Shaping a nanobody to a MoaD-related domain

How does a binder grip a surface where an exposed tryptophan sits among charged side chains? It must cover the greasy ring while giving the neighbouring charges polar partners. That is the problem posed by the molybdopterin cofactor biosynthesis MoaD-related C-terminal domain-containing protein from Anaerolineae.

Target sequence: MRVEREIHGVPAWLLEEYLQSLGGEIGEGRIHGRGWEAWIEKIAPYRIGSLSVGRVRLTLEGDPVEIEQILDKLAWKTLRGGG

Starting nanobody: QVQLVESGGGLVQAGGSLRLSCAVSGRTSDLEASGWFRQAPGKEREFVAGILLEIGKTYVADSAKGRFTISRDNAKNSVYLQMDSLKPEDTALYYCAAAWDDSIALMLLEGTYDYWGQGTQVTVSS

The predicted pose of the binder on its target:
Amino acid sequence: MRVEREIHGVPAWLLEEYLQSLGGEIGEGRIHGRGWEAWIEKIAPYRIGSLSVGRVRLTLEGDPVEIEQILDKLAWKTLRGGG
Amino acid sequence: QVQLVESGGGLVQAGGSLRLSCAVSGRTSDLEASGWFRQAPGKEREFVAGILLEIGKTYVADSAKGRFTISRDNAKNSVYLQMDSLKPEDTALYYCAAAWDDSIALMLLEGTYDYWGQGTQVTVSS
């Protein structure tokens, strides 16, 4: 299974620290967990008035159960839980 | 754009120390990360250490862990590599690099870095 999510207002390093807290290890430009792999691409930010909002693209690949668990923990940030 | 100039390389005996400096000039406000890479003759360029410029969080390659320390001085737009307990296998051309990307995982990859210095030679004699 492979899923992509665009996340706003969270820098790449912080999202990577979240994934490491979930069992991920950094290697070869990606984060490797048990049954899953992730990578993060920084995208050009957008502006709201004088505020600049960072954007990243998170890609998750691997076991559907593991991916669903990771996405559930990030749901409010990925709009997965609705909003 | 952005220019990087390394200094502090030279010849040193095994067990000795060197401090490399990287002066960063130009449009530095967009830079998020900096790192040091090295290339020994006949080998690929490899990651040595990196730093997230805003928060000062650092990452050091296993081969240099406990011996090398990366730091920065944002007021001077400078990045440093303190190299202690040097070994002959540390002999290489050392490059400073800087990137717009603040990804930890991508920090380890040379392709992430948008700007590079010319390199400074470090030679460690036995």

Numbering is sequential along each chain, not by antibody convention. The site centres on a target helix bearing Ala12, Trp13, Glu16 and Glu17, with Ile26, Glu28, Gly29, Arg30 and Lys42 on nearby strands and loops. Every structure and binding verdict here is computed, not measured. Each mutant carries replacements in the binder and is compared with the reference, the best design so far.

1. Q: Is the Glu32Ala, Ser103Arg mutant predicted to be a weaker or stronger partner? A: Far weaker, with no reliable pose. In the reference, Glu32 in CDR1 forms a salt bridge with the target's Lys42, and Ser103 in CDR3 hydrogen-bonds to its Glu16. Alanine cannot pair charges and arginine may be too bulky; either could be responsible.

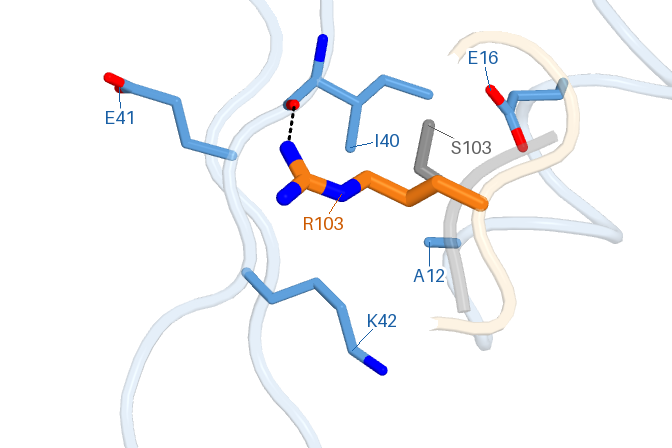
Ser103Arg near the target's Ala12, Glu16 and Lys42, with the old side chain gray, the new one orange and target residues blue. Dashes in these pictures mark polar contacts in a single prediction; the discussion ignores those that don't recur across predictions.

2. Q: Does predicted binding survive Tyr59Val and Ile104Ser intact? A: No, it weakens sharply, and the placement becomes uncertain. Tyr59 in CDR2 only grazes the target's Glu17, whereas Ile104 in CDR3 rests against its Trp13, Glu16 and Ile26. Small, polar serine would cover that patch poorly, though the paired replacements share the blame.

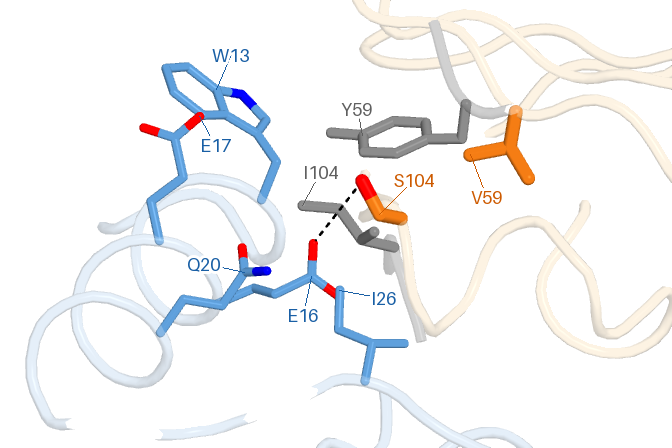
Ile104Ser and Tyr59Val with the target's Trp13, Glu16, Glu17 and Ile26.

3. Q: Do Ser34Gly and Trp100Glu improve modelled binding? A: Yes, and this mutant becomes the reference. Position 34 in CDR1 makes no lasting contact either way. In CDR3, Glu100 gives up tryptophan's packing against the target's Lys42 but keeps the backbone hydrogen bond to it. Negative charge may suit that lysine, although no new salt bridge appears and the glycine could contribute.

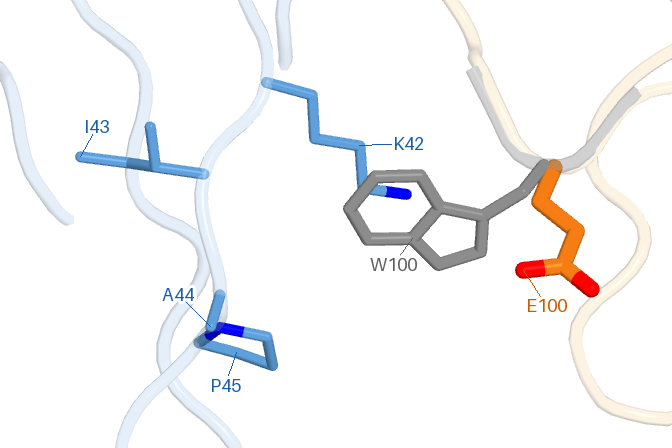
Trp100Glu beside the target's Lys42, Ile43 and Pro45.

4. Q: What is the expected effect of Glu100Gln and Asp102Phe? A: Essentially none, so the reference stays. Phe102 keeps the backbone-to-backbone hydrogen bond with the target's Trp13 but not aspartate's packing there. Gln100 and Glu32 let go of the target's Lys42, and Leu109 of its Gly29. Meanwhile, the binder's Glu32 and Glu54 settle against Trp13, and its Ile55 against Glu17, perhaps offsetting the losses.

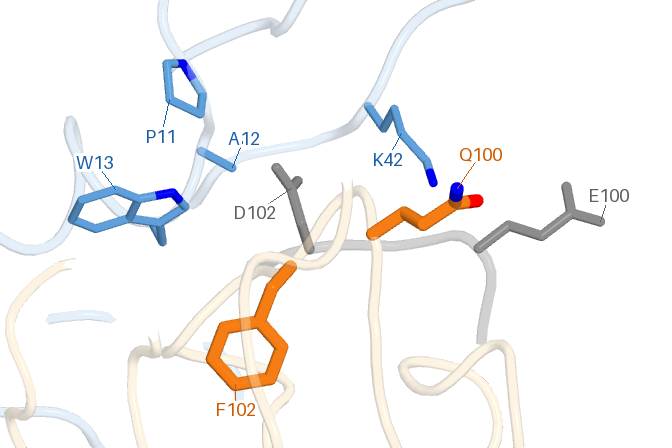
Asp102Phe and Glu100Gln with the target's Pro11, Trp13 and Lys42.

5. Q: True or false: with Ser103Lys and Ala105Leu, predicted binding falls below the reference. A: True, by a wide margin, and no dependable pose emerges. Ser103 and the backbone of Ala105 normally hydrogen-bond to the target's Glu16, with Ala105 lying against its Gly29 and Arg30. Two longer side chains may crowd this close approach.

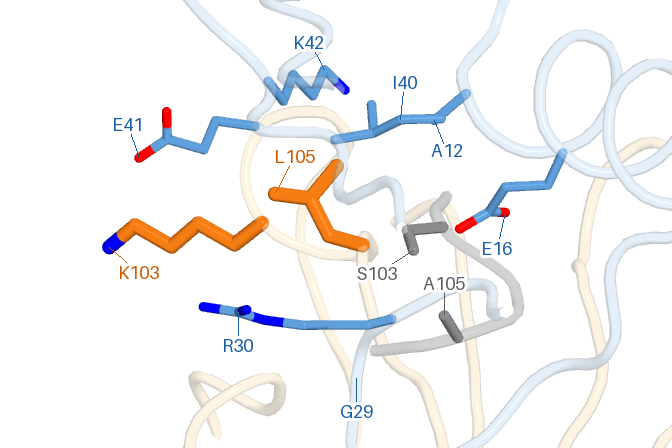
Ala105Leu and Ser103Lys, laid onto the earlier design's pose, near the target's Glu16, Gly29 and Arg30.

6. Q: Would Asp102Lys be a predicted gain or loss? A: A large loss, leaving the pose unresolved. Asp102 lies against the target's Trp13, and their backbones share a hydrogen bond. Since phenylalanine is tolerated in mutant 4, aspartate seems dispensable; the trouble may be positive charge near the start of the helix and the target's Lys42.

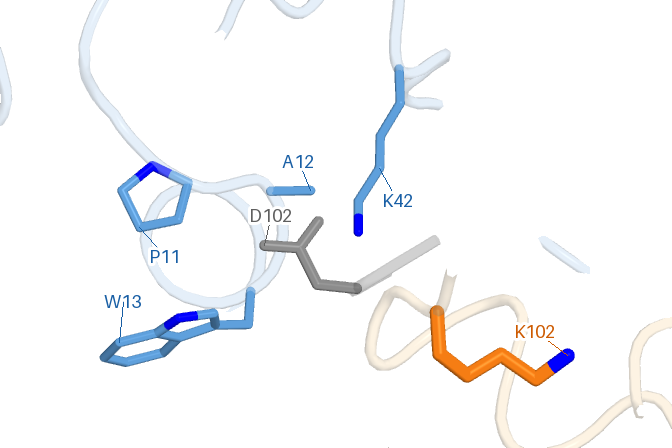
Asp102Lys near the target's Ala12, Trp13 and Lys42.

7. Q: Is the Leu52His, Asp102Asn mutant a weaker or stronger partner in the model? A: Much weaker, with no settled binding mode. Leu52 in CDR2 and Asp102 both cover the target's Trp13 in the reference. Histidine brings polarity to that ring, while asparagine removes a charge, and their effects cannot be separated.

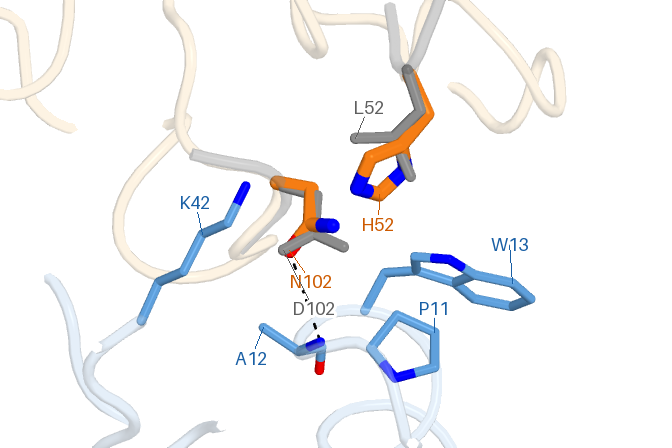
Asp102Asn and Leu52His with the target's Ala12, Trp13 and Lys42.

8. Q: Does computed binding survive Asp101Gly and Asp102Tyr intact? A: No, it drops steeply, and the pose is in doubt. Asp101 only brushes the target's Lys42, while Asp102 engages its Trp13. Tyrosine resembles the tolerated phenylalanine, so its extra hydroxyl, a loop loosened by glycine, or the removal of both charges might be the cause.

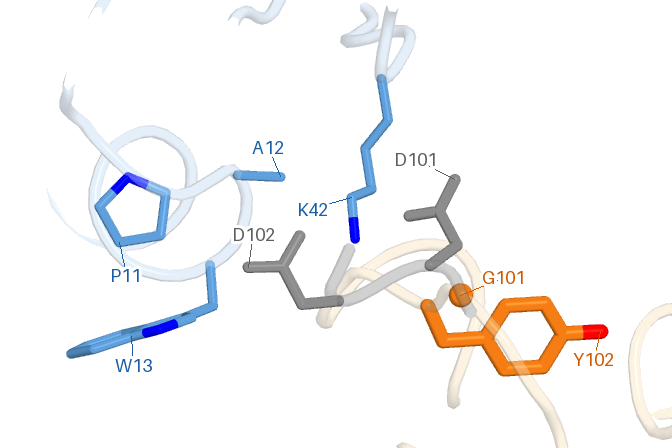
Asp102Tyr and Asp101Gly near the target's Pro11, Trp13 and Lys42.

9. Q: Do Ser103Phe and Leu106Tyr represent a predicted improvement? A: No, a major regression, without a trustworthy pose. Phenylalanine cannot reproduce serine's hydrogen bond to the target's Glu16. Tyrosine enlarges CDR3 position 106, which sits by the target's Gly29 in the starting design. Either ring might not fit.

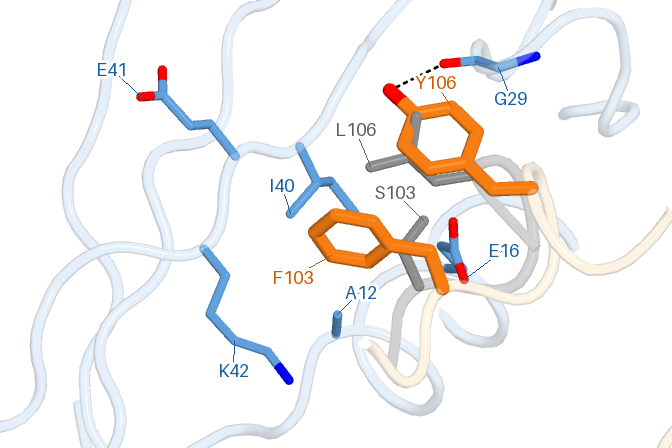
Ser103Phe and Leu106Tyr near the target's Glu16, Gly29 and Ile40.

10. Q: What is Ser103Gly expected to do? A: Diminish binding greatly, leaving no convincing pose. Glycine cannot crowd anything, so bulk alone does not explain this position. The likelier costs are the hydroxyl's missing bond to the target's Glu16 and a floppier loop.

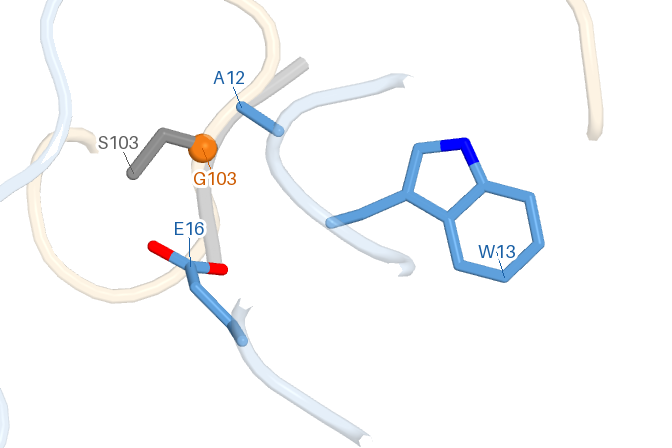
Ser103Gly beside the target's Ala12, Trp13 and Glu16.

11. Q: True or false: with Leu109Asn, the binder is predicted to bind less well. A: True. Leu109 in CDR3 leans on the target's Glu28 and Gly29, whereas Asn109 holds no persistent contact. This loop apparently prefers a nonpolar cover to an amide that water readily solvates.

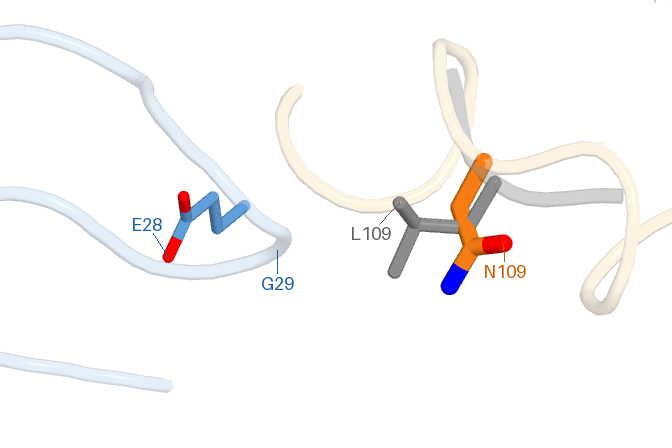
Leu109Asn beside the target's Glu28 and Gly29.

12. Q: Would Ser103His be a gain or a loss for modelled binding? A: A heavy loss, with no reliable placement. Histidine can donate a hydrogen bond, but its ring probably cannot meet the target's Glu16 from the space serine occupies. Size and geometry seem to matter together.

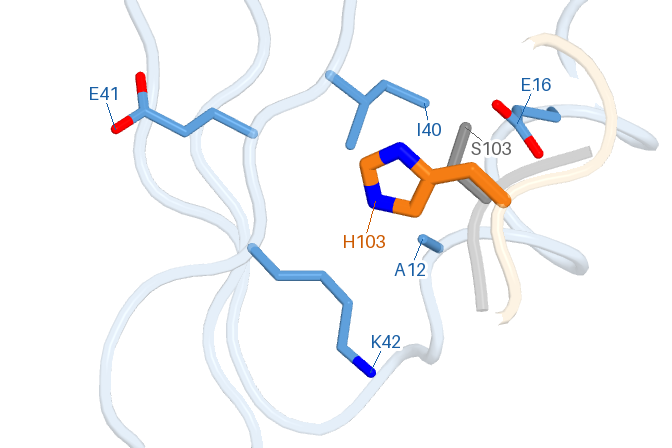
Ser103His near the target's Ala12, Glu16 and Lys42.

13. Q: Is the Ile104Val, Thr112Ser mutant predicted to be a weaker or stronger partner? A: Far stronger, and it is the new reference. Val104 stops packing against the target's Glu16 but keeps its backbone bond there and its hold on Trp13 and Ile26. The binder's Asp102 gains a hydrogen bond to the target's Ala12 backbone, and Ala105 reaches the target's Ile26. The shorter side chain may let CDR3 seat better, though Ser112, which like threonine stays off the interface, could also help.

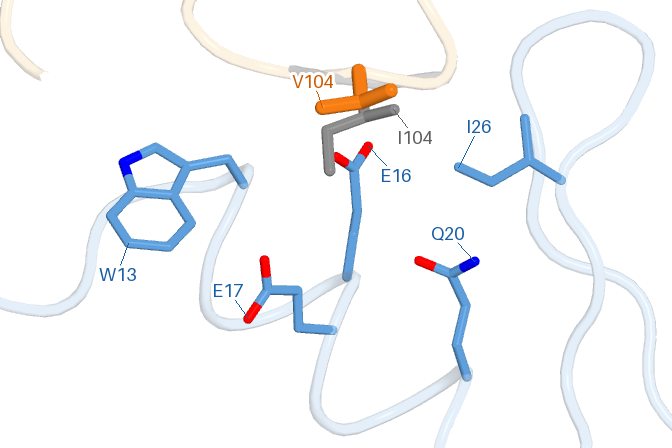
Ile104Val among the target's Trp13, Glu16 and Ile26.

14. Q: Does predicted binding survive Lys57Tyr and Ser103Asn intact? A: No, it falls drastically, and the pose cannot be pinned down. Tyrosine cannot sustain the salt bridge from Lys57 in CDR2 to the target's Glu17. Asparagine, though polar, may be too long to mimic serine's bond to its Glu16. Either could suffice.

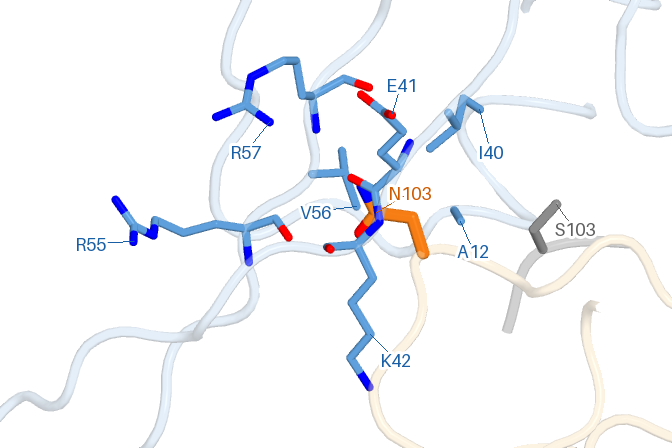
Ser103Asn, laid onto the earlier design's pose, near the target's Ala12, Ile40 and Lys42.

15. Q: Do Lys57Asn and Ala105Val improve computed binding? A: No, they set it far back. Asn57 merely skims the target's Trp13 and Glu17, without the salt bridge. Val105 touches more of the target, adding Ile31, but loses the backbone bond to Glu16. The binder's Val104 and Leu109 also slip off the target's Ile26 and Glu28, respectively. Broader packing apparently cannot repay these losses.

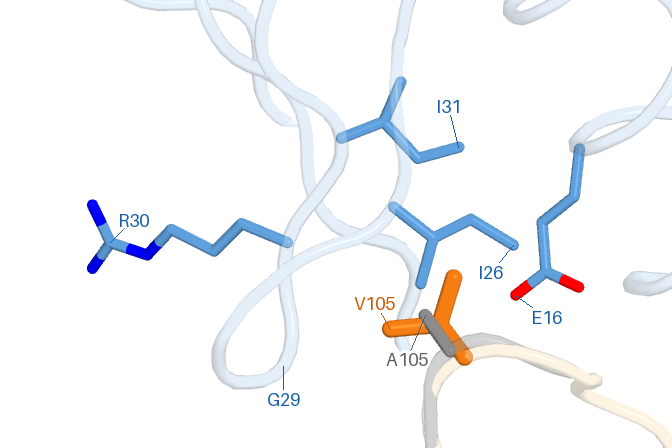
Ala105Val among the target's Glu16, Ile26, Gly29, Arg30 and Ile31.

16. Q: What is the expected effect of Asp101Glu and Leu106Val? A: Much weaker binding. Position 101 still grazes the target's Lys42, though no longer Ala12, and position 106 still grazes its Gly29 and Ile40. These slight changes explain little, but the binder's Val104 loses the target's Trp13, suggesting that the loop shifts.

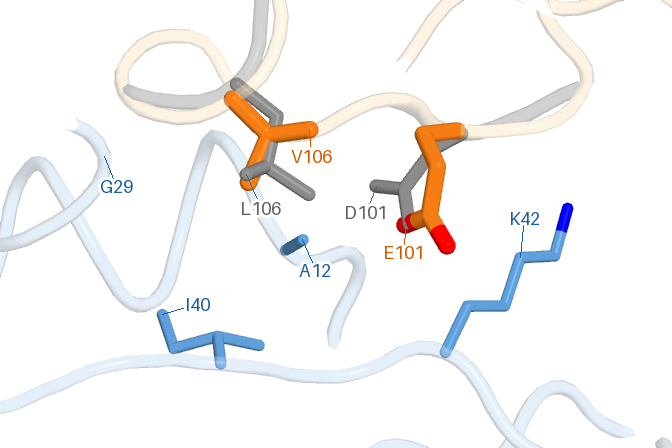
Leu106Val and Asp101Glu near the target's Ala12, Gly29, Ile40 and Lys42.

17. Q: True or false: with Ala99Leu, predicted binding falls below the reference. A: False; it improves, and the replacement is kept. Neither residue at this CDR3 position steadily touches the target. The binder's Asp101 now packs against the target's Lys42, while Ala105 leaves its Ile26 and Arg30, and Leu109 its Gly29. These contacts do not explain the gain; leucine may brace the loop internally.

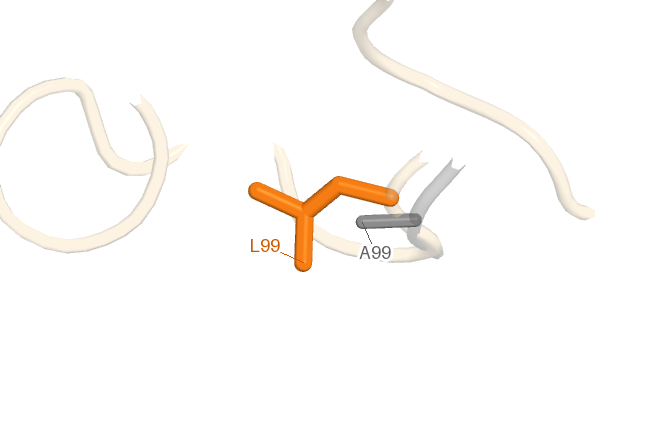
Ala99Leu, with no target residue close enough to be drawn.

The best design overall is mutant 17, carrying Ser34Gly, Ala99Leu, Trp100Glu, Ile104Val and Thr112Ser. It is predicted to bind far better than the start, with a confidently modelled interface.

Final nanobody: QVQLVESGGGLVQAGGSLRLSCAVSGRTSDLEAGGWFRQAPGKEREFVAGILLEIGKTYVADSAKGRFTISRDNAKNSVYLQMDSLKPEDTALYYCAALEDDSVALMLLEGSYDYWGQGTQVTVSS

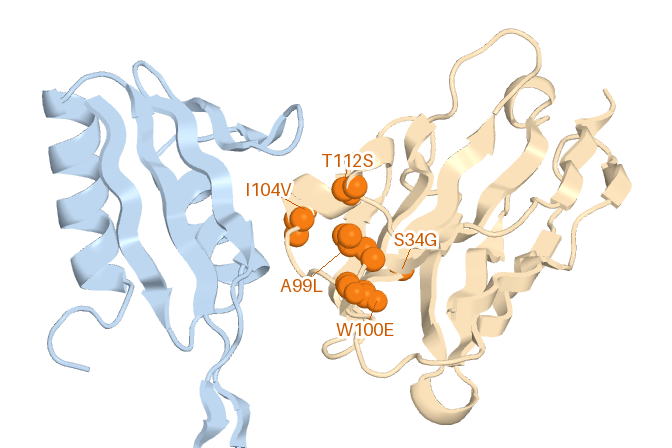
The final complex, target pale blue and binder pale orange, with side chains that differ from the start as orange spheres.

What does this target want? The predictions favor a compact CDR3 fitted around its Glu16: serine at binder position 103, with small nonpolar residues at 104 and 105 offering backbone hydrogen bonds. They favor covering the target's Trp13 with Leu52, Ile55, Val104 and Asp102, which also bonds to the helix backbone. Around this core, the favored design pairs Lys57 with the target's Glu17 and Glu32 with its Lys42, and rests Leu109 on its Glu28. Leucine at 99 helps without touching the target.

The clearest things to avoid are glycine or histidine at 103, lysine at 102 and asparagine at 109. Paired replacements also caution, less directly, against other bulky residues at 103, serine at 104, enlarging Ala105 and removing Lys57.